Engineer: The target is the fructose-specific IIB component of a Bacillota PTS system: MKILAVTSCPAGVAHTFMAAEAIEKAAKNAGVAIKVETQGALGIENRIGPDDIKGAAAVVLTNDIPIRERERFNSLKIFNVSSTAMIKSAPKIIEAIEEKI

The starting binder is this nanobody: EVQLLESGGGLVQPGGSLRLSCAASGRTSAIEKMAWFRQAPGKERELVSEIDRRGNTGYADSVKGRFTISRDNSKNTLYLQMNSLKPEDTAVYYCNAEVRYPLYSLIYWGQGTLVTVSS

The predicted pose of the binder on its target:
Amino acid sequence: MKILAVTSCPAGVAHTFMAAEAIEKAAKNAGVAIKVETQGALGIENRIGPDDIKGAAAVVLTNDIPIRERERFNSLKIFNVSSTAMIKSAPKIIEAIEEKI
Amino acid sequence: EVQLLESGGGLVQPGGSLRLSCAASGRTSAIEKMAWFRQAPGKERELVSEIDRRGNTGYADSVKGRFTISRDNSKNTLYLQMNSLKPEDTAVYYCNAEVRYPLYSLIYWGQGTLVTVSS
Repeated sequence: MKILAVTSCPAGVAHTFMAAEAIEKAAKNAGVAIKVETQGALGIENRIGPDDIKGAAAVVLTNDIPIRERERFNSLKIFNVSSTAMIKSAPKIIEAIEEKI
Repeated sequence: EVQLLESGGGLVQPGGSLRLSCAASGRTSAIEKMAWFRQAPGKERELVSEIDRRGNTGYADSVKGRFTISRDNSKNTLYLQMNSLKPEDTAVYYCNAEVRYPLYSLIYWGQGTLVTVSS
């Protein structure tokens, strides 16, 4: 199973990367393949492309601020999560995704 | 889970009107927001209009003044009144709902209803 994630946090670059790291670690620990795009002051990093979307079961989006280019994901099952919840509860979020797929 | 069923699409002449409906069932009390999206051939699905639990509405610029979103809470049904239709409004129209869970919200989609505006 492969999932995607996009993180963007108003608290700044460090918070964006903390969320990305948390969800990556939780997915790895659960045996779930994941690609994480970050959006911040440097623009979009590790951009999710059409080939990534084709193979994905779901996407997790932080919703503290609107992410850029959200329309890419309208064909996927979309989970909206605060960046705080992603940082603090990533294992539970991965578990919930597995249950809903 | 939430299930969404759209209806009301069809063929209409330019300048005409249609009213789309979206009936929601399941965990409807947890719905935070409902919306209409549309997808024209060769394009990505775009937001048309949205309405939140408090009744606040939003519209894409291309439909402002012509389309009106509304909701009947007693019937768990979302509506889109489309007036002054143009050929560029031709698309499959999708209803969606954002449903709240403790740690996340999840977007549910209907299957779509086709609107064709053509003479």

How does it sit?

Analyst: Every structure and outcome here is computed from modelled complexes, not measured. Numbering runs sequentially along each chain, without an antibody scheme.

The binder's CDR3 loop lies along a target strand, with Ser105 and Ile107 making backbone hydrogen bonds to target Asn80 and Ile78. Binder Tyr104 and Leu106 both cover target Phe79, while binder Tyr101 meets target Lys100 on a helix. Framework Arg45 and Trp109 rest against target Asn74 in a loop.

Engineer: All changes are in the binder. What about serine 105 to threonine with isoleucine 107 to alanine?

Analyst: The prediction is about level, so the start remains the working design. Both backbone bonds survive. Thr105 adds a hydrogen bond to target Asn80, but binder Glu98 loses its own, and Ala107 gives up the packing against target Ile78.

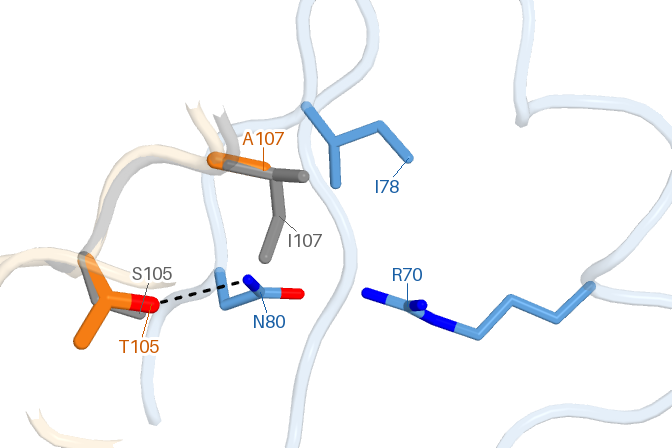
Serine 105 to threonine and isoleucine 107 to alanine, old side chains gray and new orange, with target Arg70, Ile78 and Asn80 in blue. In every panel, a dashed line is a polar contact in that particular model; some don't hold up in repeat predictions, and the text doesn't count them.

Engineer: Glutamate 32 to isoleucine with isoleucine 107 to proline?

Analyst: A large predicted loss, with no reliable placement. Glu32, in CDR1, has no steady target contact to lose. Proline lacks an amide hydrogen, so it may break the backbone pairing with target Ile78.

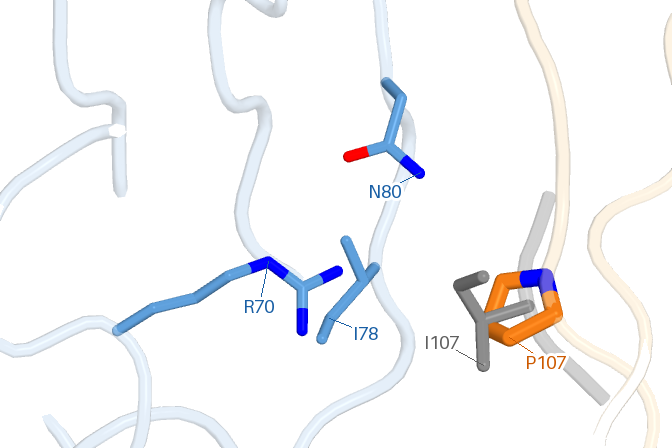
Isoleucine 107 to proline, beside target Ile78 and Asn80.

Engineer: Tyrosine 104 to isoleucine with leucine 106 to arginine?

Analyst: This variant comes out behind in the prediction. Ile104 keeps target Phe79 but trades Ala96 for Val81 and Ile93. Arg106 loses target Lys100 and brings positive charge near Lys77, which probably repels it. Binder Arg45 also loses its bond to target Asn74.

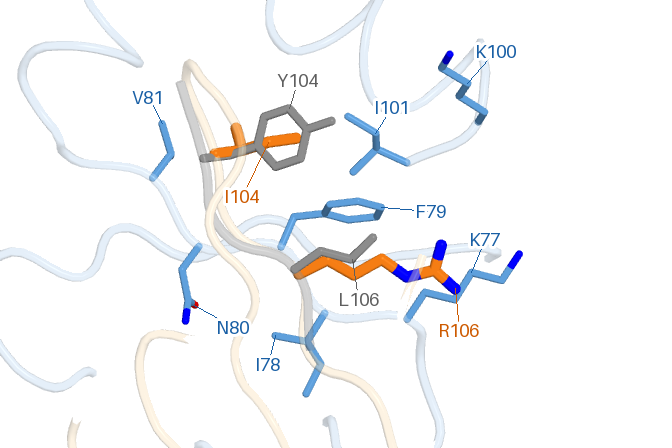
Tyrosine 104 to isoleucine and leucine 106 to arginine, with target Lys77, Phe79 and Val81.

Engineer: Tyrosine 104 to arginine with leucine 106 to alanine?

Analyst: The calculation strongly disfavors it and finds no convincing complex. Both original side chains cover target Phe79, and a charged residue paired with a tiny one probably cannot replace that hydrophobic surface.

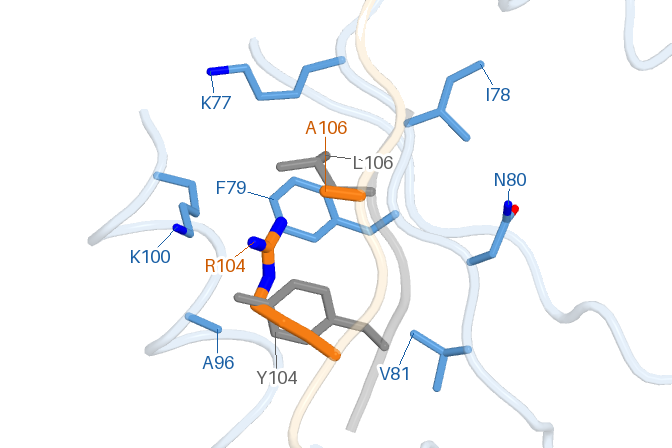
Tyrosine 104 to arginine and leucine 106 to alanine, overlaid on the earlier pose near target Phe79.

Engineer: Tyrosine 101 to valine with tyrosine 104 to histidine?

Analyst: Far inferior by the score, and the binder's position becomes uncertain. Smaller side chains may fail to replace the tyrosines against target Lys100, Phe79 and Ala96, though either change could be responsible.

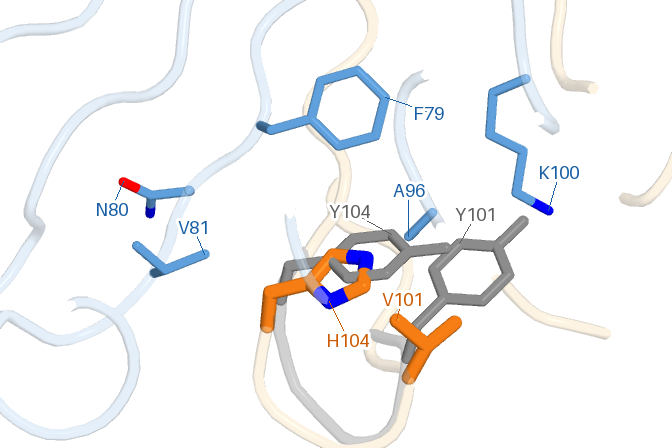
Tyrosine 101 to valine and tyrosine 104 to histidine, with target Phe79, Ala96 and Lys100.

Engineer: Serine 105 to lysine with leucine 106 to tyrosine?

Analyst: It falls far behind in the prediction, without a dependable pose. Ser105 pairs with target Asn80 and Leu106 sits among target Lys77, Phe79 and Lys100, so extra bulk may crowd the paired strands.

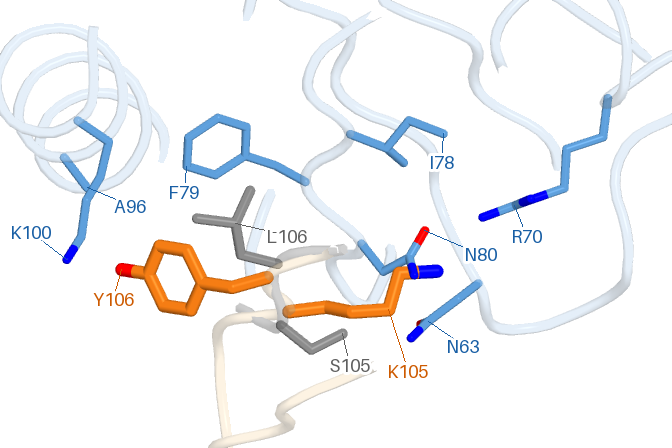
Serine 105 to lysine and leucine 106 to tyrosine, overlaid on the earlier pose near target Phe79 and Asn80.

Engineer: Glutamate 98 to tyrosine with leucine 103 to aspartate?

Analyst: The predicted loss is large, and no clear arrangement emerges. The pair removes the glutamate that bonds to target Asn80 and puts a charge where leucine lies against target Ser89 and Lys92. Either could unsettle the loop.

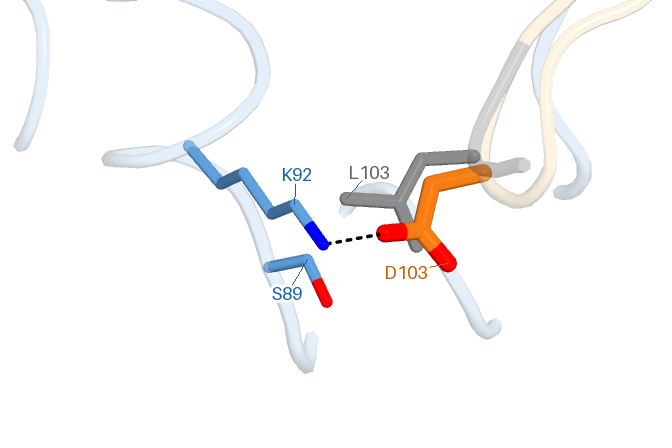
Leucine 103 to aspartate, beside target Ser89 and Lys92.

Engineer: Tyrosine 101 to leucine with tyrosine 104 to phenylalanine?

Analyst: This is heavily disfavored by the calculation. Phe104 retains target Phe79 and Ala96 and adds Val81, while Leu101 only grazes target Lys100. The missing ring at 101 may matter, but so may the missing hydroxyl at 104.

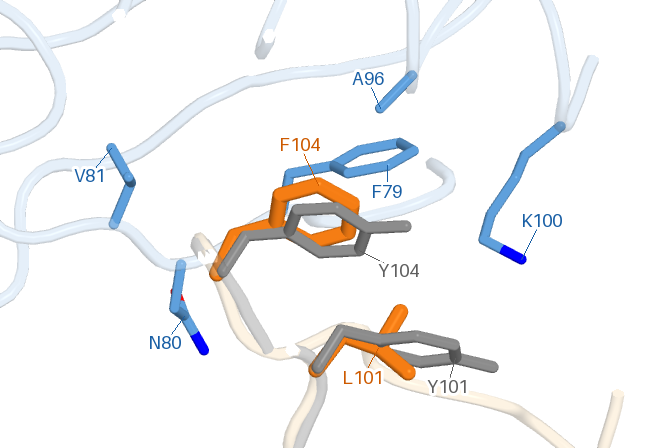
Tyrosine 101 to leucine and tyrosine 104 to phenylalanine, with target Phe79, Val81 and Lys100.

Engineer: Tyrosine 104 to threonine with isoleucine 107 to lysine?

Analyst: By the score it is far inferior, with no trustworthy placement. Threonine offers target Phe79 much less surface, and lysine, replacing the isoleucine against target Ile78, may be repelled by nearby target Arg70.

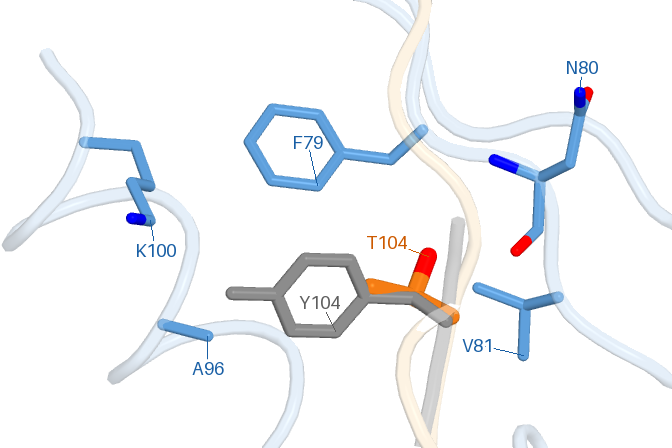
Tyrosine 104 to threonine, overlaid on the earlier pose near target Phe79 and Ala96.

Engineer: Isoleucine 107 to aspartate alone?

Analyst: A predicted loss. Asp107 keeps the contacts with target Ile78 and adds a salt bridge to Arg70 and a hydrogen bond to Asn80. Binder Ser105 gains a bond to that asparagine, while Glu98 loses one. The new polar contacts may not repay the cost of stripping water from a carboxylate.

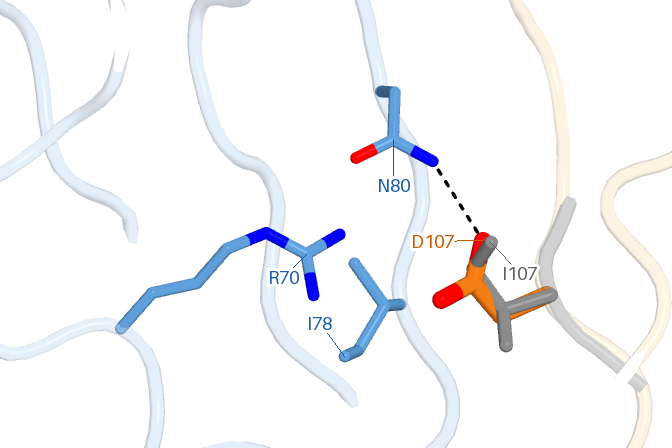
Isoleucine 107 to aspartate, with target Arg70, Ile78 and Asn80.

Engineer: Leucine 106 to valine?

Analyst: It comes out ahead in the prediction and becomes the working design. Valine touches the same target residues, Lys77, Phe79 and Lys100, and binder Tyr104 now reaches that last lysine too. Valine is compact and suits strands, so it plausibly fits this paired stretch better.

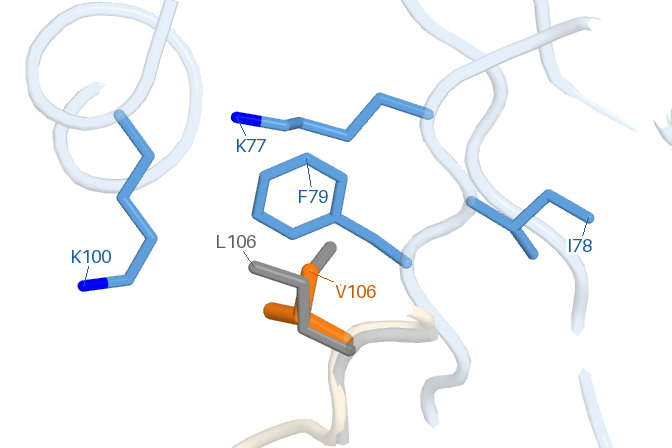
Leucine 106 to valine, among target Lys77, Phe79 and Lys100.

Engineer: Valine 106 to serine?

Analyst: The calculation disfavors it sharply. Ser106 keeps target Phe79 and bonds to the Ile78 backbone, but no longer rests against Lys77 or Lys100. New polar links from binder Glu1 and Tyr101 to target Lys100 do not compensate, suggesting that 106 needs nonpolar surface.

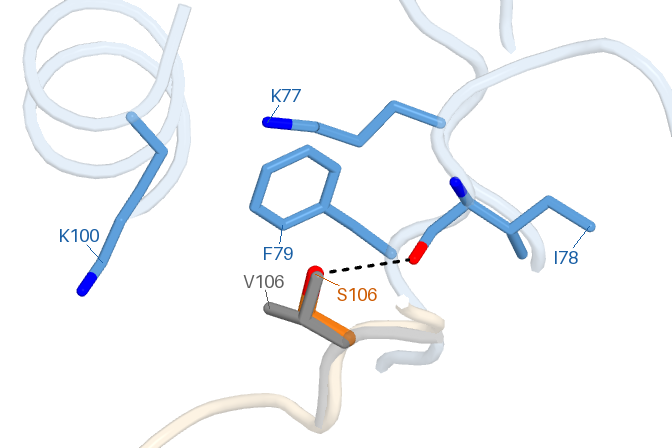
Valine 106 to serine, with target Lys77, Ile78, Phe79 and Lys100.

Engineer: Leucine 103 to isoleucine with isoleucine 107 to phenylalanine?

Analyst: A predicted gain, and both changes join the working design. Position 103 still meets target Lys92. Phe107 keeps the backbone bond and spreads beyond target Ile78 onto Arg70 and Asn80. Binder Tyr104 gains target Val81, while binder Glu98 loses its hydrogen bond. The ring's broader coverage may help, but neither change is tested alone.

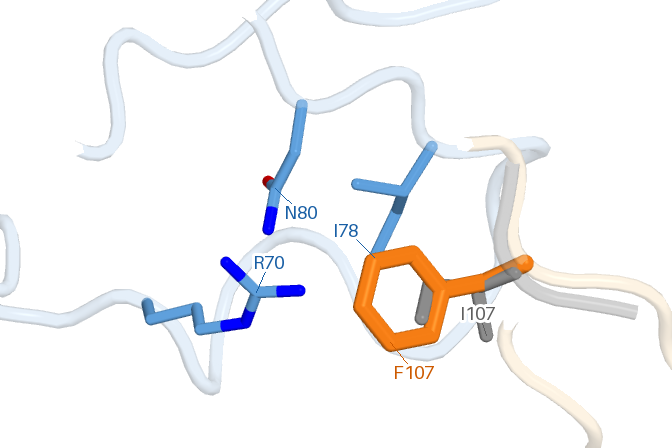
Isoleucine 107 to phenylalanine, with target Arg70, Ile78 and Asn80.

Engineer: Glycine 58 to asparagine with tyrosine 108 to tryptophan?

Analyst: This variant is superior by the score, so both are carried forward. Position 58, in CDR2, has no steady target contact either way. Tyr108 touches target Lys77, whereas Trp108 also reaches Lys100, which gains a salt bridge with binder Glu1 and loses its packing with binder Tyr104. A broad ring suits lysine chains, though Asn58 could contribute indirectly.

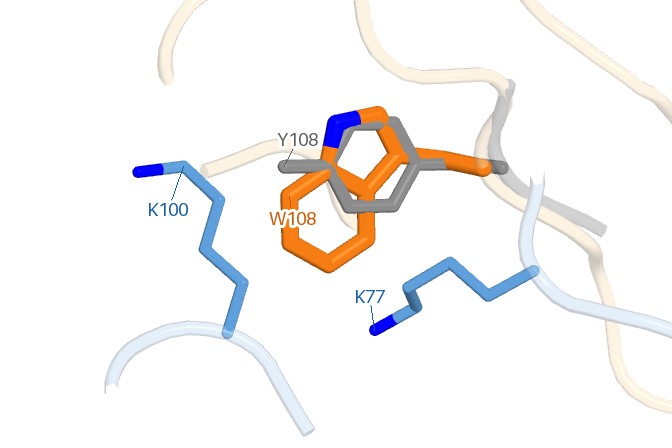
Tyrosine 108 to tryptophan, beside target Lys77 and Lys100.

Engineer: Tryptophan 108 to leucine?

Analyst: That brings a large predicted loss. Leucine keeps target Lys77 but misses Lys100, supporting the idea that a large aromatic face is useful here.

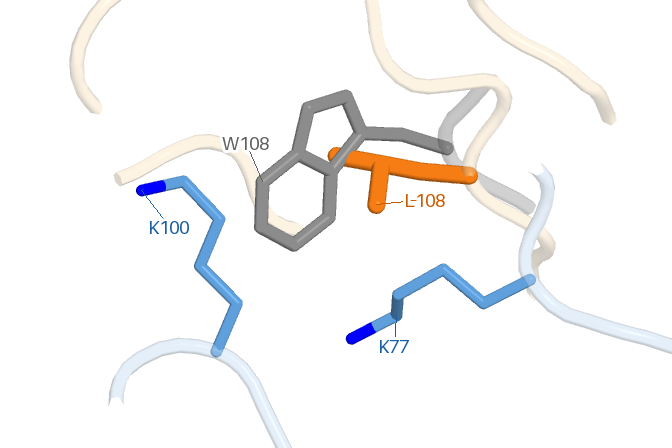
Tryptophan 108 to leucine, beside target Lys77 and Lys100.

Engineer: Valine 106 to methionine with tryptophan 108 to glutamate?

Analyst: The prediction puts it far behind. Methionine retains valine's partners, but Glu108 holds neither target lysine despite its opposite charge. The hydrogen bond to target Lys100 also passes from binder Tyr104 to Tyr101. Charge seems a poor substitute for the ring, although methionine may share the cost.

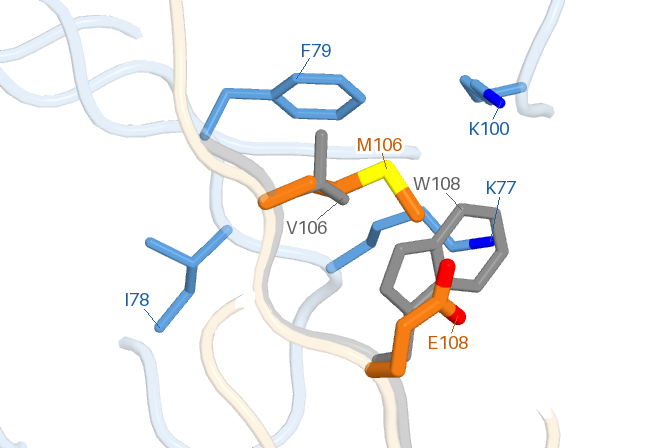
Valine 106 to methionine and tryptophan 108 to glutamate, with target Lys77, Phe79 and Lys100.

Engineer: Tyrosine 101 to proline?

Analyst: It is strongly disfavored by the calculation, leaving no credible pose. Proline removes the ring lying against target Lys100 and restricts the backbone, so it may also distort CDR3.

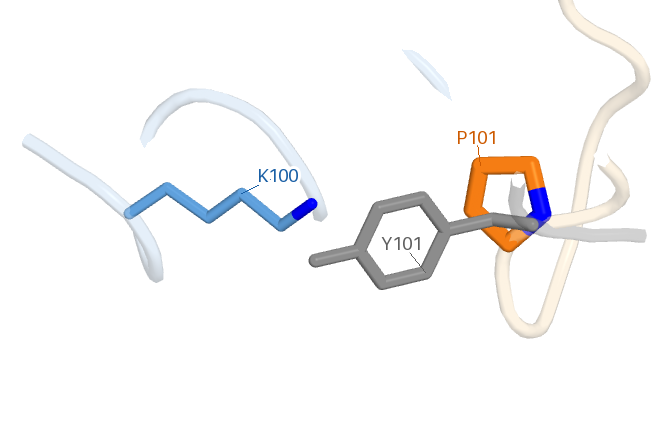
Tyrosine 101 to proline, near target Lys100.

Engineer: Tyrosine 104 to histidine with valine 106 to isoleucine?

Analyst: The pair is far inferior by the score and cannot be placed reliably. Histidine may cover target Phe79, Val81 and Ala96 poorly and miss tyrosine's bond to Lys100. Isoleucine's extra bulk near target Phe79 could also contribute.

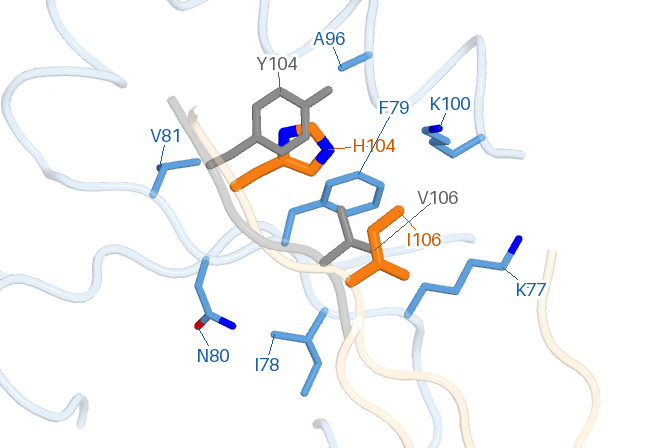
Tyrosine 104 to histidine and valine 106 to isoleucine, with target Phe79, Val81, Ala96 and Lys100.

Engineer: Isoleucine 103 to valine with serine 105 to alanine?

Analyst: A steep predicted loss, with no settled pose. Ile103 only brushes the target around Ser89 and Lys92, and Ser105 bonds to target Asn80 through its backbone, so the contacts do not explain this result.

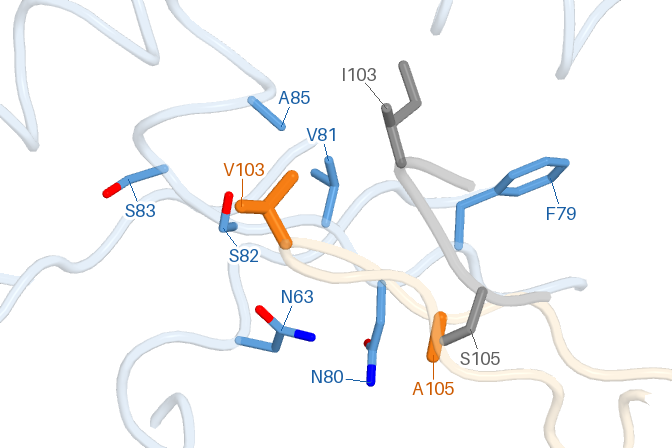
Isoleucine 103 to valine and serine 105 to alanine, overlaid on the earlier pose near target Asn80, Val81 and Ala85.

Engineer: Which design is best overall?

Analyst: The one carrying Asn58, Ile103, Val106, Phe107 and Trp108. It comes out far ahead of the start in the prediction, with a confidently modelled interface.

Its sequence is: EVQLLESGGGLVQPGGSLRLSCAASGRTSAIEKMAWFRQAPGKERELVSEIDRRGNTNYADSVKGRFTISRDNSKNTLYLQMNSLKPEDTAVYYCNAEVRYPIYSVFWWGQGTLVTVSS

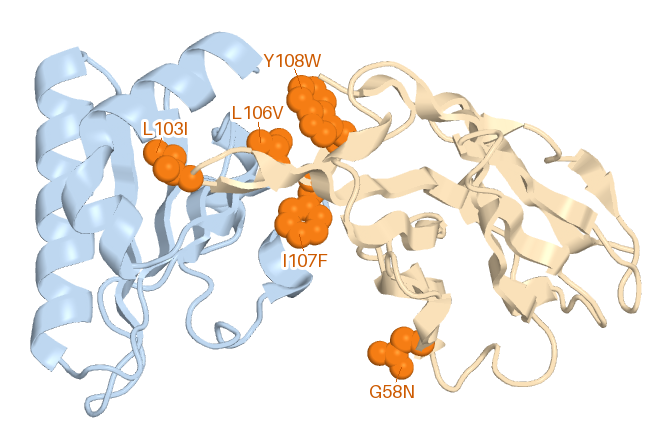
The whole final complex, target pale blue and binder pale orange, with side chains that differ from the start as orange spheres.

Engineer: What does this target want from a binder?

Analyst: The predictions favor a CDR3 whose backbone pairs with target Asn80 and Ile78 through positions 105 and 107, flanked by nonpolar and aromatic side chains. Binder Tyr104 covers target Phe79, Val81 and Ala96 and bonds to Lys100. Position 106 does best with compact, hydrophobic valine, and 105 with serine or perhaps threonine. Phenylalanine at 107, favored together with Ile103, covers target Arg70, Ile78 and Asn80.

The target's lysines appear to welcome rings: binder Tyr101 lies against Lys100, and binder Trp108 spans Lys77 and Lys100. From the framework, Glu1 forms a salt bridge with target Lys100, while Phe37, Arg45 and Trp109 gather around target Asn74.

The predictions disfavor proline at 101, serine at 106, aspartate at 107 and leucine at 108. Paired changes also caution against replacing Tyr104, putting proline at 107, or adding positive charge from 104 to 107. Above all, they argue against trading well-fitted nonpolar side chains for extra hydrogen bonds or salt bridges.